Nanobody variants against a bacterial GAF sensor protein

The target is a bacterial GAF sensor protein, or possibly a single domain of it, and the binder is a 121-residue nanobody (VHH).

Target sequence: MTTTESISLEEMVLPLVENVLSKEISLDEKLFSICELLQDNVEHFDWVGFYKADPDVEDQLKLGPFVGEPTDHTTIPYGKGICGQVAVSHQTFVSQDVSEEENYISCSNHVQSEIVVPIMKDDRFVAQIDIDSNTKNSISKEKKELLEKICTLLSNEF

Starting binder sequence: EVQLVESGGGLVQPGGSLTLSCAASGFHFEYIWMAWYRQAPGKKRELVAGIAYFNDTDYMDSVKGRFTISRDNAKNSVYLQMNSLRAEDTAVYYCARMKGKSLRVSEVDHWGQGTLVTVSS

Predicted complex (target, then binder):
């Protein structure tokens, strides 16, 4: 029986996120758990990570919790790469093919598409989620909307 | 350059204890699964224990209750406390950095040089 079992990605994932956020654990542990559940439950989320506004260096992102291939690049200046661009624009950015982006900083040679969603607290940029996919054209509208809802929930944790 | 440097191996009698240490450098240690593997002469390299950044652990059955993996994230270090040692624990012990949360050998990203543990009367 498959005709009555279609549920949206939001219906599948958002309760899991809310469960993580209800726990009495640190913000970074919550963010790490969200990285894990997104990678485990959303197709083509190959690298999932957070960058925070660096508390020690103005106009710089600092790598926070992530799942996926380790990276040696732990800071990104505002304005540089897709992540740095979102830190300035405060708007979600989707690239369905990163080879077409002039302002792209590669964390891995396998990455084909990317979405970055800002986390805003009281109109202040505090962090962002960065999702890399090894598959072109894999960032659907449903995935974007899910991530934007998650980032709205996360704003209350900052 | 990624480096994993094991220490603490040596000769110990059956029933004895050793603590192995792994000092990690040259990479961002945070949020990465780390593991200990071992290889006895003529045998395949096998998982001993793995540990997440937030201290979730997994152990092979034969060491559970005798060995404890731990990490000190401030010192970029991983430890293996080995108690109630047996002759079959004789092996070269390797620290490993994992690509993700799977602890299969094929998912090891980087190996240490190893430290020899010999359990013998």
């Amino acid at each position: 029986m498959t005709t009555t079992e279609s549920i949206s990605l939001e219906e599948m994932v958002l309760p899991l996120v809310e469960n993580v956020l209800s726990k009495e654990i640190s913000l970074d542990e919550k963010l790490f758990s969200i990285c894990e559940l997104l990678q485990d439950n959303v197709e083509h989320f190959d690298w999932v990570g957070f960058y925070k506004a660096d508390p020690d260096v103005e106009d710089q992102l600092k790598l926070g919790p992530f799942v996926g291939e380790p990276t040696d690049h732990t800071t990104i200046p505002y304005g540089k790469g897709i992540c740095g661009q979102v830190a300035v624009s405060h708007q979600t950015f989707v690239s369905q093919d990163v080879s077409e982006e002039e302002n792209y900083i590669s964390c891995s040679n396998h990455v084909q598409s990317e979405i970055v969603v800002p986390i805003m607290k009281d109109d202040r940029f505090v962090a962002q989620i960065d999702i890399d996919s090894n598959t072109k054209n894999s960032i659907s509208k449903e995935k974007k909307e899910l991530l934007e809802k998650i980032c709205t929930l996360l704003s209350n944790e900052f | 350059e990624v480096q994993l440097v094991e220490s603490g191996g040596g000769l110990v009698q059956p029933g004895g204890s050793l603590t192995l240490s792994c000092a990690a450098s040259g990479f961002h240690f945070e949020y990465i699964w780390m593991a200990w593997y071992r290889q006895a002469p003529g045998k395949k390299r096998e998982l001993v224990a793995g540990i997440a950044y937030f201290n979730d652990t997994d152990y092979m059955d034969s060491v559970k209750g005798r060995f404890t993996i731990s990490r000190d994230n401030a010192k970029n270090s991983v430890y293996l406390q080995m108690n109630s040692l047996r002759a079959e624990d004789t092996a070269v012990y390797y620290c490993a950095r994992m690509k993700g949360k799977s602890l299969r050998v094929s998912e090891v990203d980087h190996w240490g040089q190893g430290t020899l543990v010999t359990v013998s009367s």

The site has two parts: an acidic helical stretch of the target from D28 to D40, which includes the aromatic F32, and a strand from L63 to V67 that continues into a loop bearing G68, E69, P70 and T74. Numbering is sequential along each chain and follows no antibody scheme. All structures and binding outcomes here are computed, and none has been measured.

In the starting binder, CDR1 places H28 against target T74, Y31 between the helix and the strand, and I32 against target P70. F54 of CDR2 lies on the helix. In CDR3, R97 rests on target P70 and K101 pairs with target D40. Each variant is made from the incumbent, the best design so far, and compared with it. All edits are in the binder.

1. E30->V + Y31->I + K99->V. Y31 hydrogen bonds to target D28 and lies against F32, G64, P65 and F66. E30 only grazes target F66, as K99 does target G68 to P70. In the prediction, the set seems to diminish affinity. The variant cannot be placed reliably on the target. Loss of the tyrosine's broad contact is a plausible cause, although the edits are not separated.

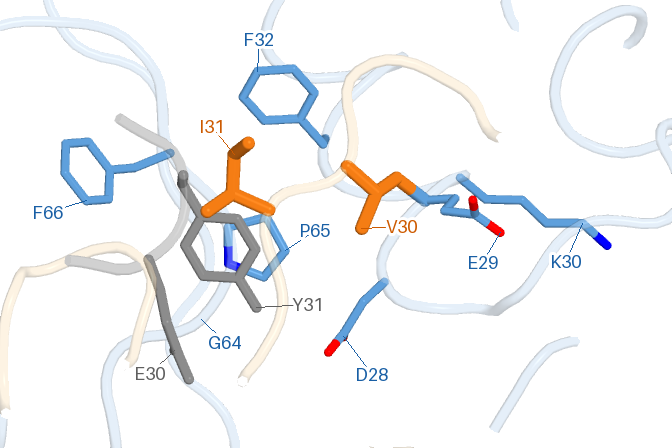
Y31->I and E30->V near target D28, F32, P65 and F66, with old side chains in gray, new ones in orange and target residues in blue. Here and below, any dashes link polar atoms that lie close in one sampled model; the text follows the consensus of the predictions, so the two can differ.

2. Y31->R. This edit alone replaces the tyrosine that links target D28 and F32 to the strand. It is expected to lower affinity for the target. No dependable binding geometry emerges. A flexible, charged side chain probably fits poorly against the largely nonpolar surface of target F32, P65 and F66, even with an aspartate nearby.

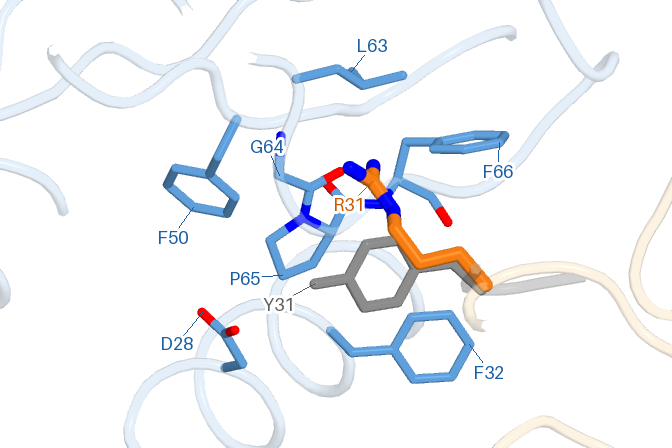
Y31->R, overlaid on the earlier design's pose, with target D28, F32 and L63 to F66.

3. D56->R. D56, in CDR2, has no stable contact with the target. Placed in the incumbent, the edit shifts predicted binding favorably, and it is carried forward. R56 forms a salt bridge with target E36. The likely benefit is that a long, positive side chain reaches the acidic helix, which the short, negative aspartate could not complement.

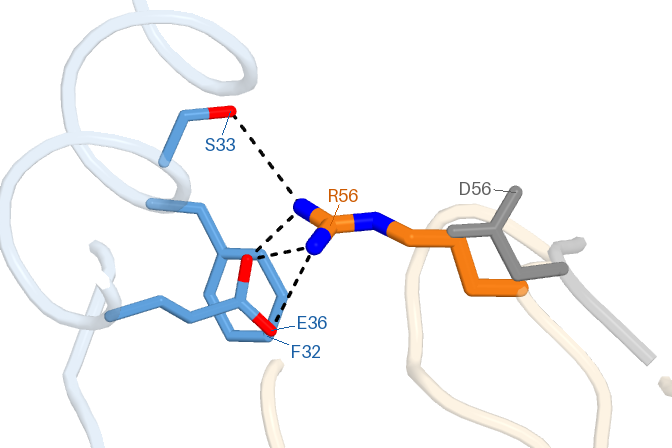
D56->R with target F32, S33 and E36.

4. R97->F. R97, at the base of CDR3, rests against target P70. The edit seems to diminish modelled affinity sharply. The bound arrangement becomes uncertain. Although aromatic rings often stack well on proline, this position may need the flexibility or charge of arginine, either for the contact or to support CDR3.

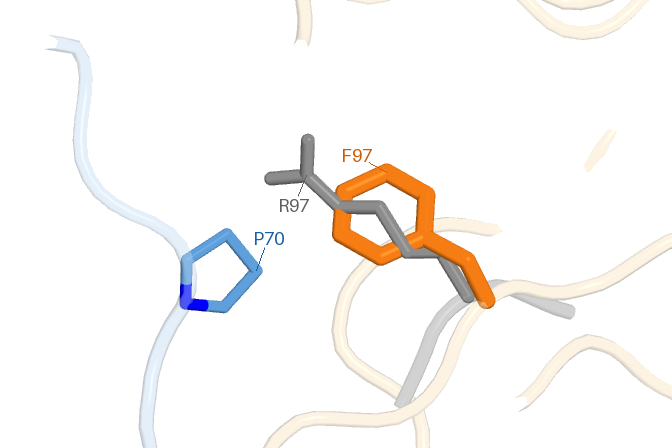
R97->F with target P70.

5. H28->I + I32->Y + N55->D. In the incumbent, H28 contacts target T74, I32 contacts target F66 and P70, and N55 in CDR2 has no regular partner. These edits are expected to lower affinity for the target. New contacts cannot be assigned. Tyrosine may crowd the space isoleucine fills, and aspartate adds negative charge against an acidic target, but neither effect is isolated.

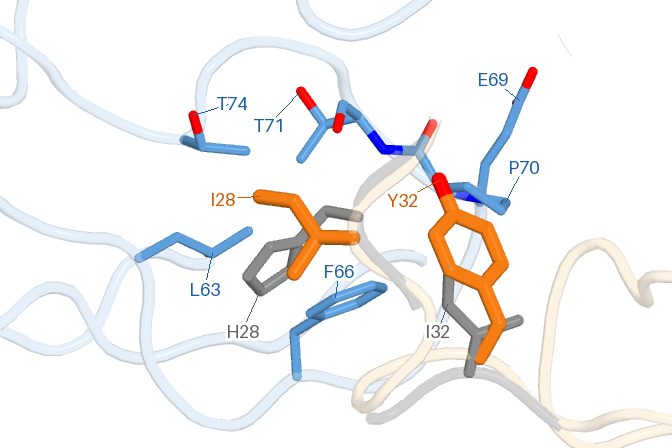
I32->Y and H28->I, overlaid on the earlier design's pose, with target L63, F66, P70 and T74.

6. Y31->F + R56->Y + K101->N. Y31 hydrogen bonds to target D28 and lies along the strand, while R56 and K101 form salt bridges with target E36 and D40, respectively. Placed in the incumbent, the set shifts computed binding very unfavorably. No convincing complex results. Removing both positive partners of the helix is a reasonable explanation.

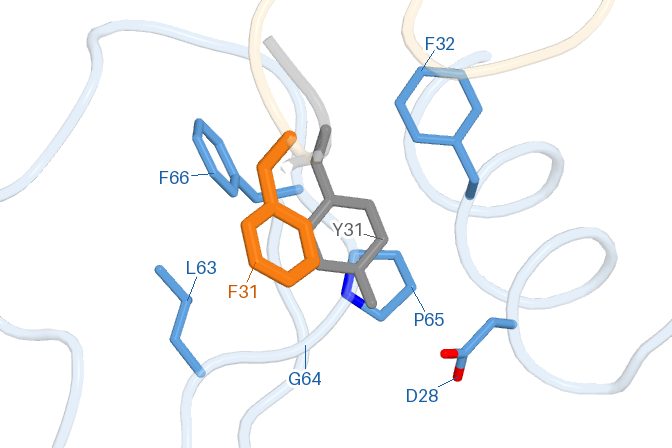
Y31->F, overlaid on the earlier design's pose, with target D28, F32, P65 and F66.

7. Y31->F + I32->Y + K101->R. Y31 engages target D28 and the strand, I32 meets target F66 and P70, and K101 pairs with target D40. The combination seems to diminish predicted affinity. The binder's position is left unresolved. Two of the edits are conservative, so suspicion falls on the bulkier residue at 32, though loss of the Y31 hydroxyl could contribute.

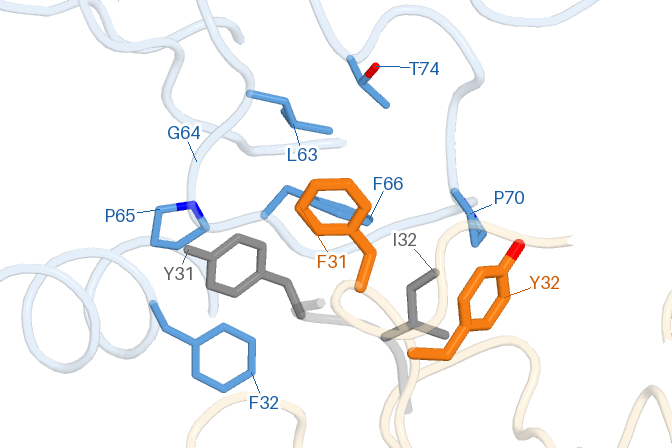
Y31->F and I32->Y with target F32, P65, F66 and P70.

8. R56->Y + R97->I + G100->K. R56 pairs with target E36, R97 leans on target P70, and G100 in CDR3 brushes target G68. These edits are expected to lower affinity for the target greatly. The model offers no trustworthy placement. The added lysine apparently cannot make up for two lost arginines, and replacing glycine may itself strain the loop.

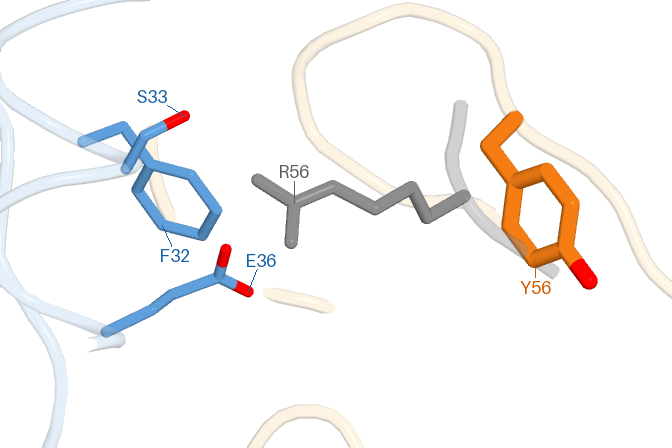
R56->Y with target F32, S33 and E36.

9. Y31->F + I32->Y + A52->K. Y31 and I32 together cover target D28, G64 to F66 and P70, whereas A52 in CDR2 makes no consistent contact. In the incumbent, the set produces a large unfavorable shift in predicted binding. The interface is undefined. The drop is larger than for variant 7, which shares the CDR1 edits, suggesting that lysine fits poorly at 52 or that K101->R softens the loss there.

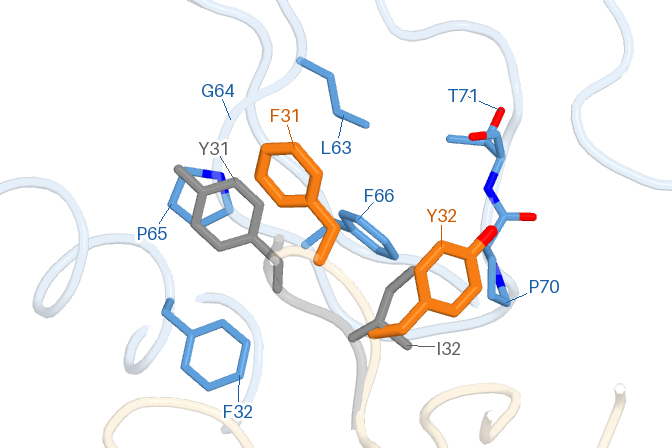
Y31->F and I32->Y, overlaid on the earlier design's pose, with target F32, F66 and P70.

10. R56->L + R97->L + G100->I. The original residues supply the salt bridge to target E36, a contact with P70 and a glancing approach to G68. The set seems to diminish computed affinity severely. No reliable complex is obtained. As in variant 8, both arginines and the glycine go together, and hydrophobic replacements probably suit this acidic surface poorly.

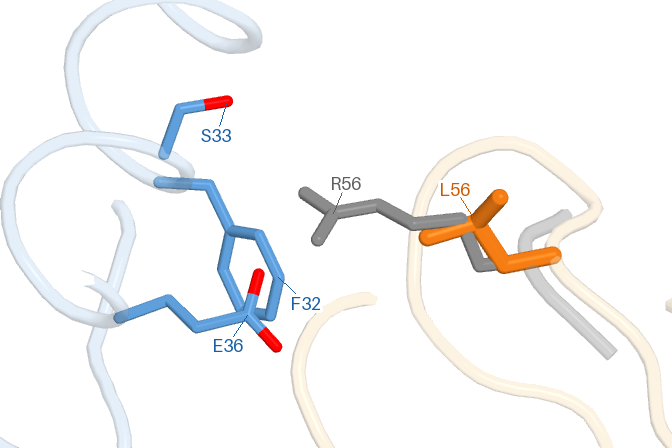
R56->L with target F32, S33 and E36.

11. Y31->Q + W33->Y + K101->R. Y31 contacts target D28 and the strand, W33 in CDR1 only skims target E36, and K101 pairs with target D40. These edits are expected to raise affinity for the target, and the variant becomes the incumbent. Q31 hydrogen bonds to the backbone of target G64 and F66 and lies against P65 and F66, while Y33 has no stable contact. R101 keeps the bridge to target D40, rests on E36 and V67, and hydrogen bonds to Q39 and the E36 backbone. Elsewhere, binder Y53 settles against target F32 and P65, and R56 gains a salt bridge to target E29. The added hydrogen bonding of the amide and guanidinium groups may explain the gain, but no single edit can be credited.

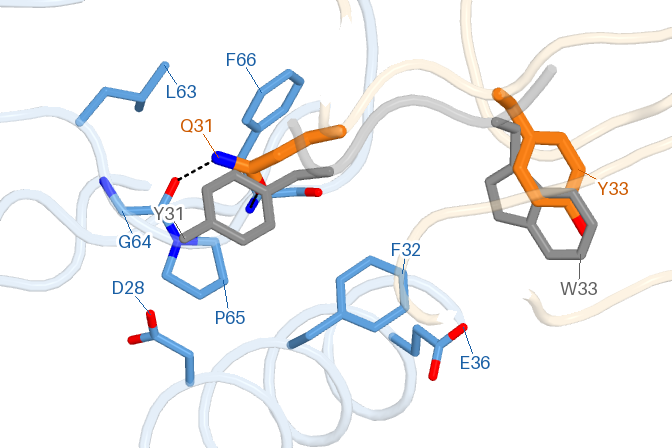
Y31->Q and W33->Y with target D28, E36 and G64 to F66.

12. I32->L + F54->T + K99->I. I32 touches target P70, F54 covers target D28, E29 and F32, and K99 shares a main-chain hydrogen bond with target E69. Placed in the incumbent, the set shifts modelled binding very unfavorably. Its contacts are too uncertain to describe. Threonine is probably too small to replace the ring on the helix, and a branched residue at 99 may disturb the backbone pairing.

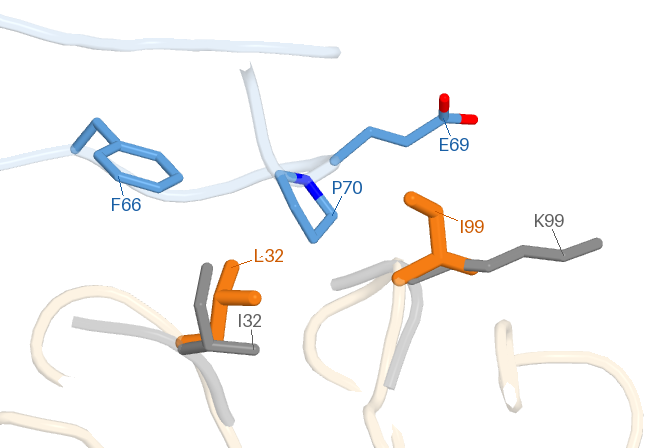
K99->I and I32->L, overlaid on the earlier design's pose, with target F66, E69 and P70.

13. Y53->L + K99->H + R101->Y. Y53 in CDR2 lies on target F32 and P65, K99 bonds to the target E69 backbone, and R101 engages target E36, Q39, D40 and V67. The edits seem to diminish predicted affinity markedly. The binder finds no well-supported position. Tyrosine cannot reproduce the arginine's salt bridge, which may account for part of the loss.

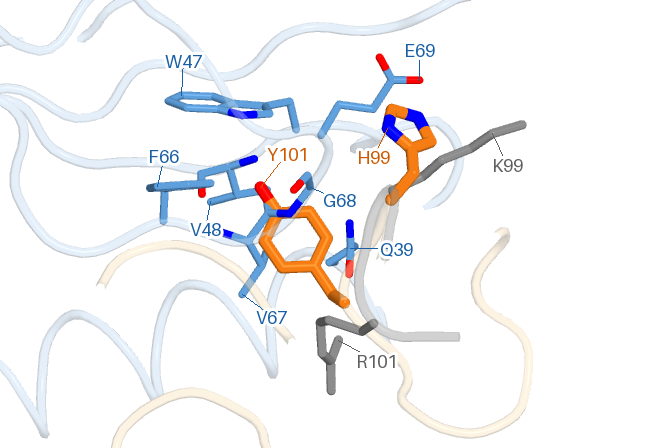
R101->Y and K99->H, overlaid on the earlier design's pose, with target Q39, V67 and E69.

14. Q31->F + I32->Y + R56->K. Q31 hydrogen bonds to the target strand and I32 touches target P70. R56 now bridges target E29 and E36, rests on F32 and hydrogen bonds to S33. These edits are expected to lower affinity for the target substantially. Without a credible bound structure, the loss could reflect missing polar contacts at 31 and 56, crowding at 32, or both.

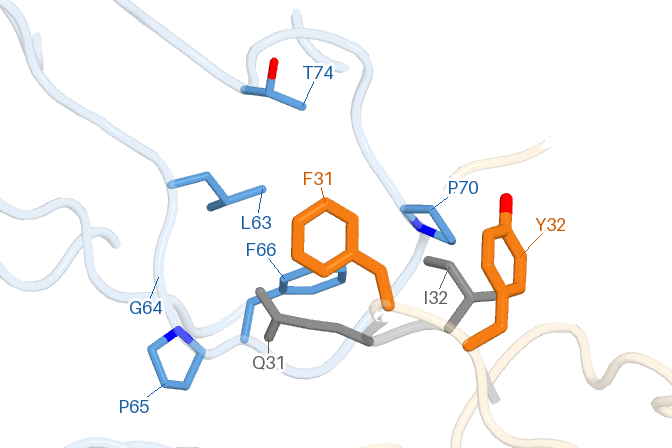
Q31->F and I32->Y with target G64 to F66 and P70.

15. Q31->F + R56->K + V105->E. Q31 bonds to the backbone of target G64 and F66, R56 engages the target helix, and V105 in CDR3 has no lasting contact. Placed in the incumbent, the set shifts predicted binding favorably, and all three edits are kept. F31 lies against target F32, G64, P65 and F66, while neither K56 nor E105 holds a contact. Binder Y33 now rests on target F32 and hydrogen bonds to E36. However, Y53 leaves target P65, F54 leaves target D28, and binder E30 approaches the like-charged D28. Aromatic packing may outweigh these costs, though the contacts do not fully explain the gain. The contrast with variant 14 suggests that I32->Y is harmful, that V105->E helps, or both.

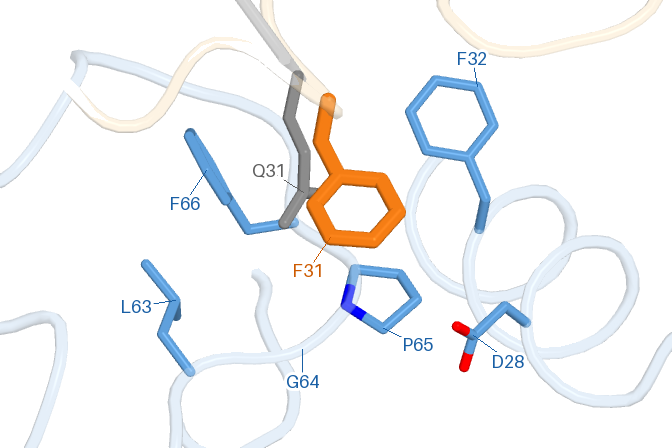
Q31->F with target D28, F32 and G64 to F66.

16. K99->F. K99 makes a main-chain hydrogen bond with target E69. The edit seems to diminish computed affinity steeply. F99 lies against target E69 without that bond, and binder Y33 loses its contact with target F32. Because the original bond uses only backbone atoms, the ring probably acts by displacing the loop, although lost positive charge near a glutamate may also matter.

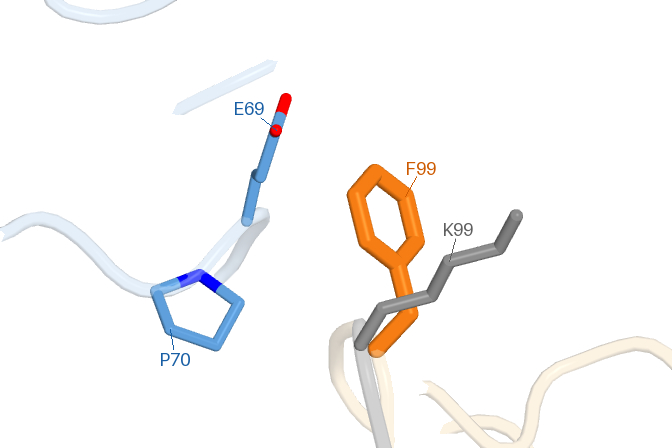
K99->F with target E69 and P70.

17. F31->I + F54->Y + R101->H. F31 spans target F32 and the strand, and F54 covers target I25, E29 and F32. R101 bridges target E36 and D40 and also contacts Q39 and V67. These edits are expected to lower affinity for the target by a wide margin. No clear binding mode remains. Histidine is shorter than arginine and mostly neutral, and isoleucine lacks a flat ring, so either could contribute, as could the new hydroxyl at 54.

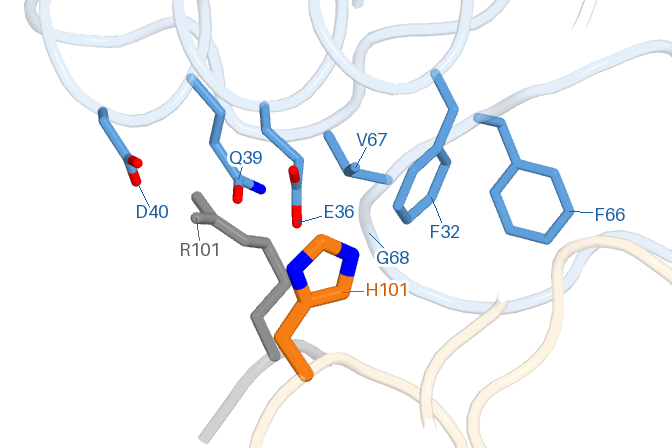
R101->H with target E36, Q39, D40 and V67.

The best design overall is variant 15, which differs from the start by Y31->F + W33->Y + D56->K + K101->R + V105->E. Its predicted binding is far better than that of the start, and its interface is modelled with moderate confidence.

Final binder sequence: EVQLVESGGGLVQPGGSLTLSCAASGFHFEFIYMAWYRQAPGKKRELVAGIAYFNKTDYMDSVKGRFTISRDNAKNSVYLQMNSLRAEDTAVYYCARMKGRSLRESEVDHWGQGTLVTVSS

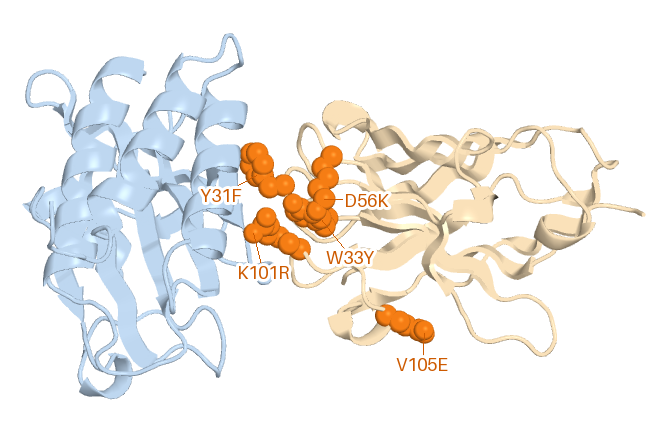
The final complex, with the target in pale blue, the binder in pale orange and side chains that differ from the start as orange spheres.

The predictions favor a binder that covers the nonpolar patch around target F32, P65 and F66 and offers positive charge to the acidic helix. In the best design, binder F31, Y33, Y53 and F54 surround target F32. Position 31 accepts an aromatic ring or a glutamine that bonds to the strand backbone, whereas arginine there is disfavored. Binder R101 reaches target E36, Q39 and D40, although its contribution is never isolated. At 56, arginine is favored over aspartate, and lysine is compatible with the best design without making a stable contact.

Along the target loop, the predictions favor keeping binder I32 and R97 against P70 and K99 paired with the E69 backbone, while H28 stays against L63 and T74. Phenylalanine at either 97 or 99 is enough to cause a large predicted loss. Tyrosine at 32, isoleucine at 31, uncharged residues at 56 or 101, and replacement of G100 also appear best avoided, though that evidence comes only from combined edits.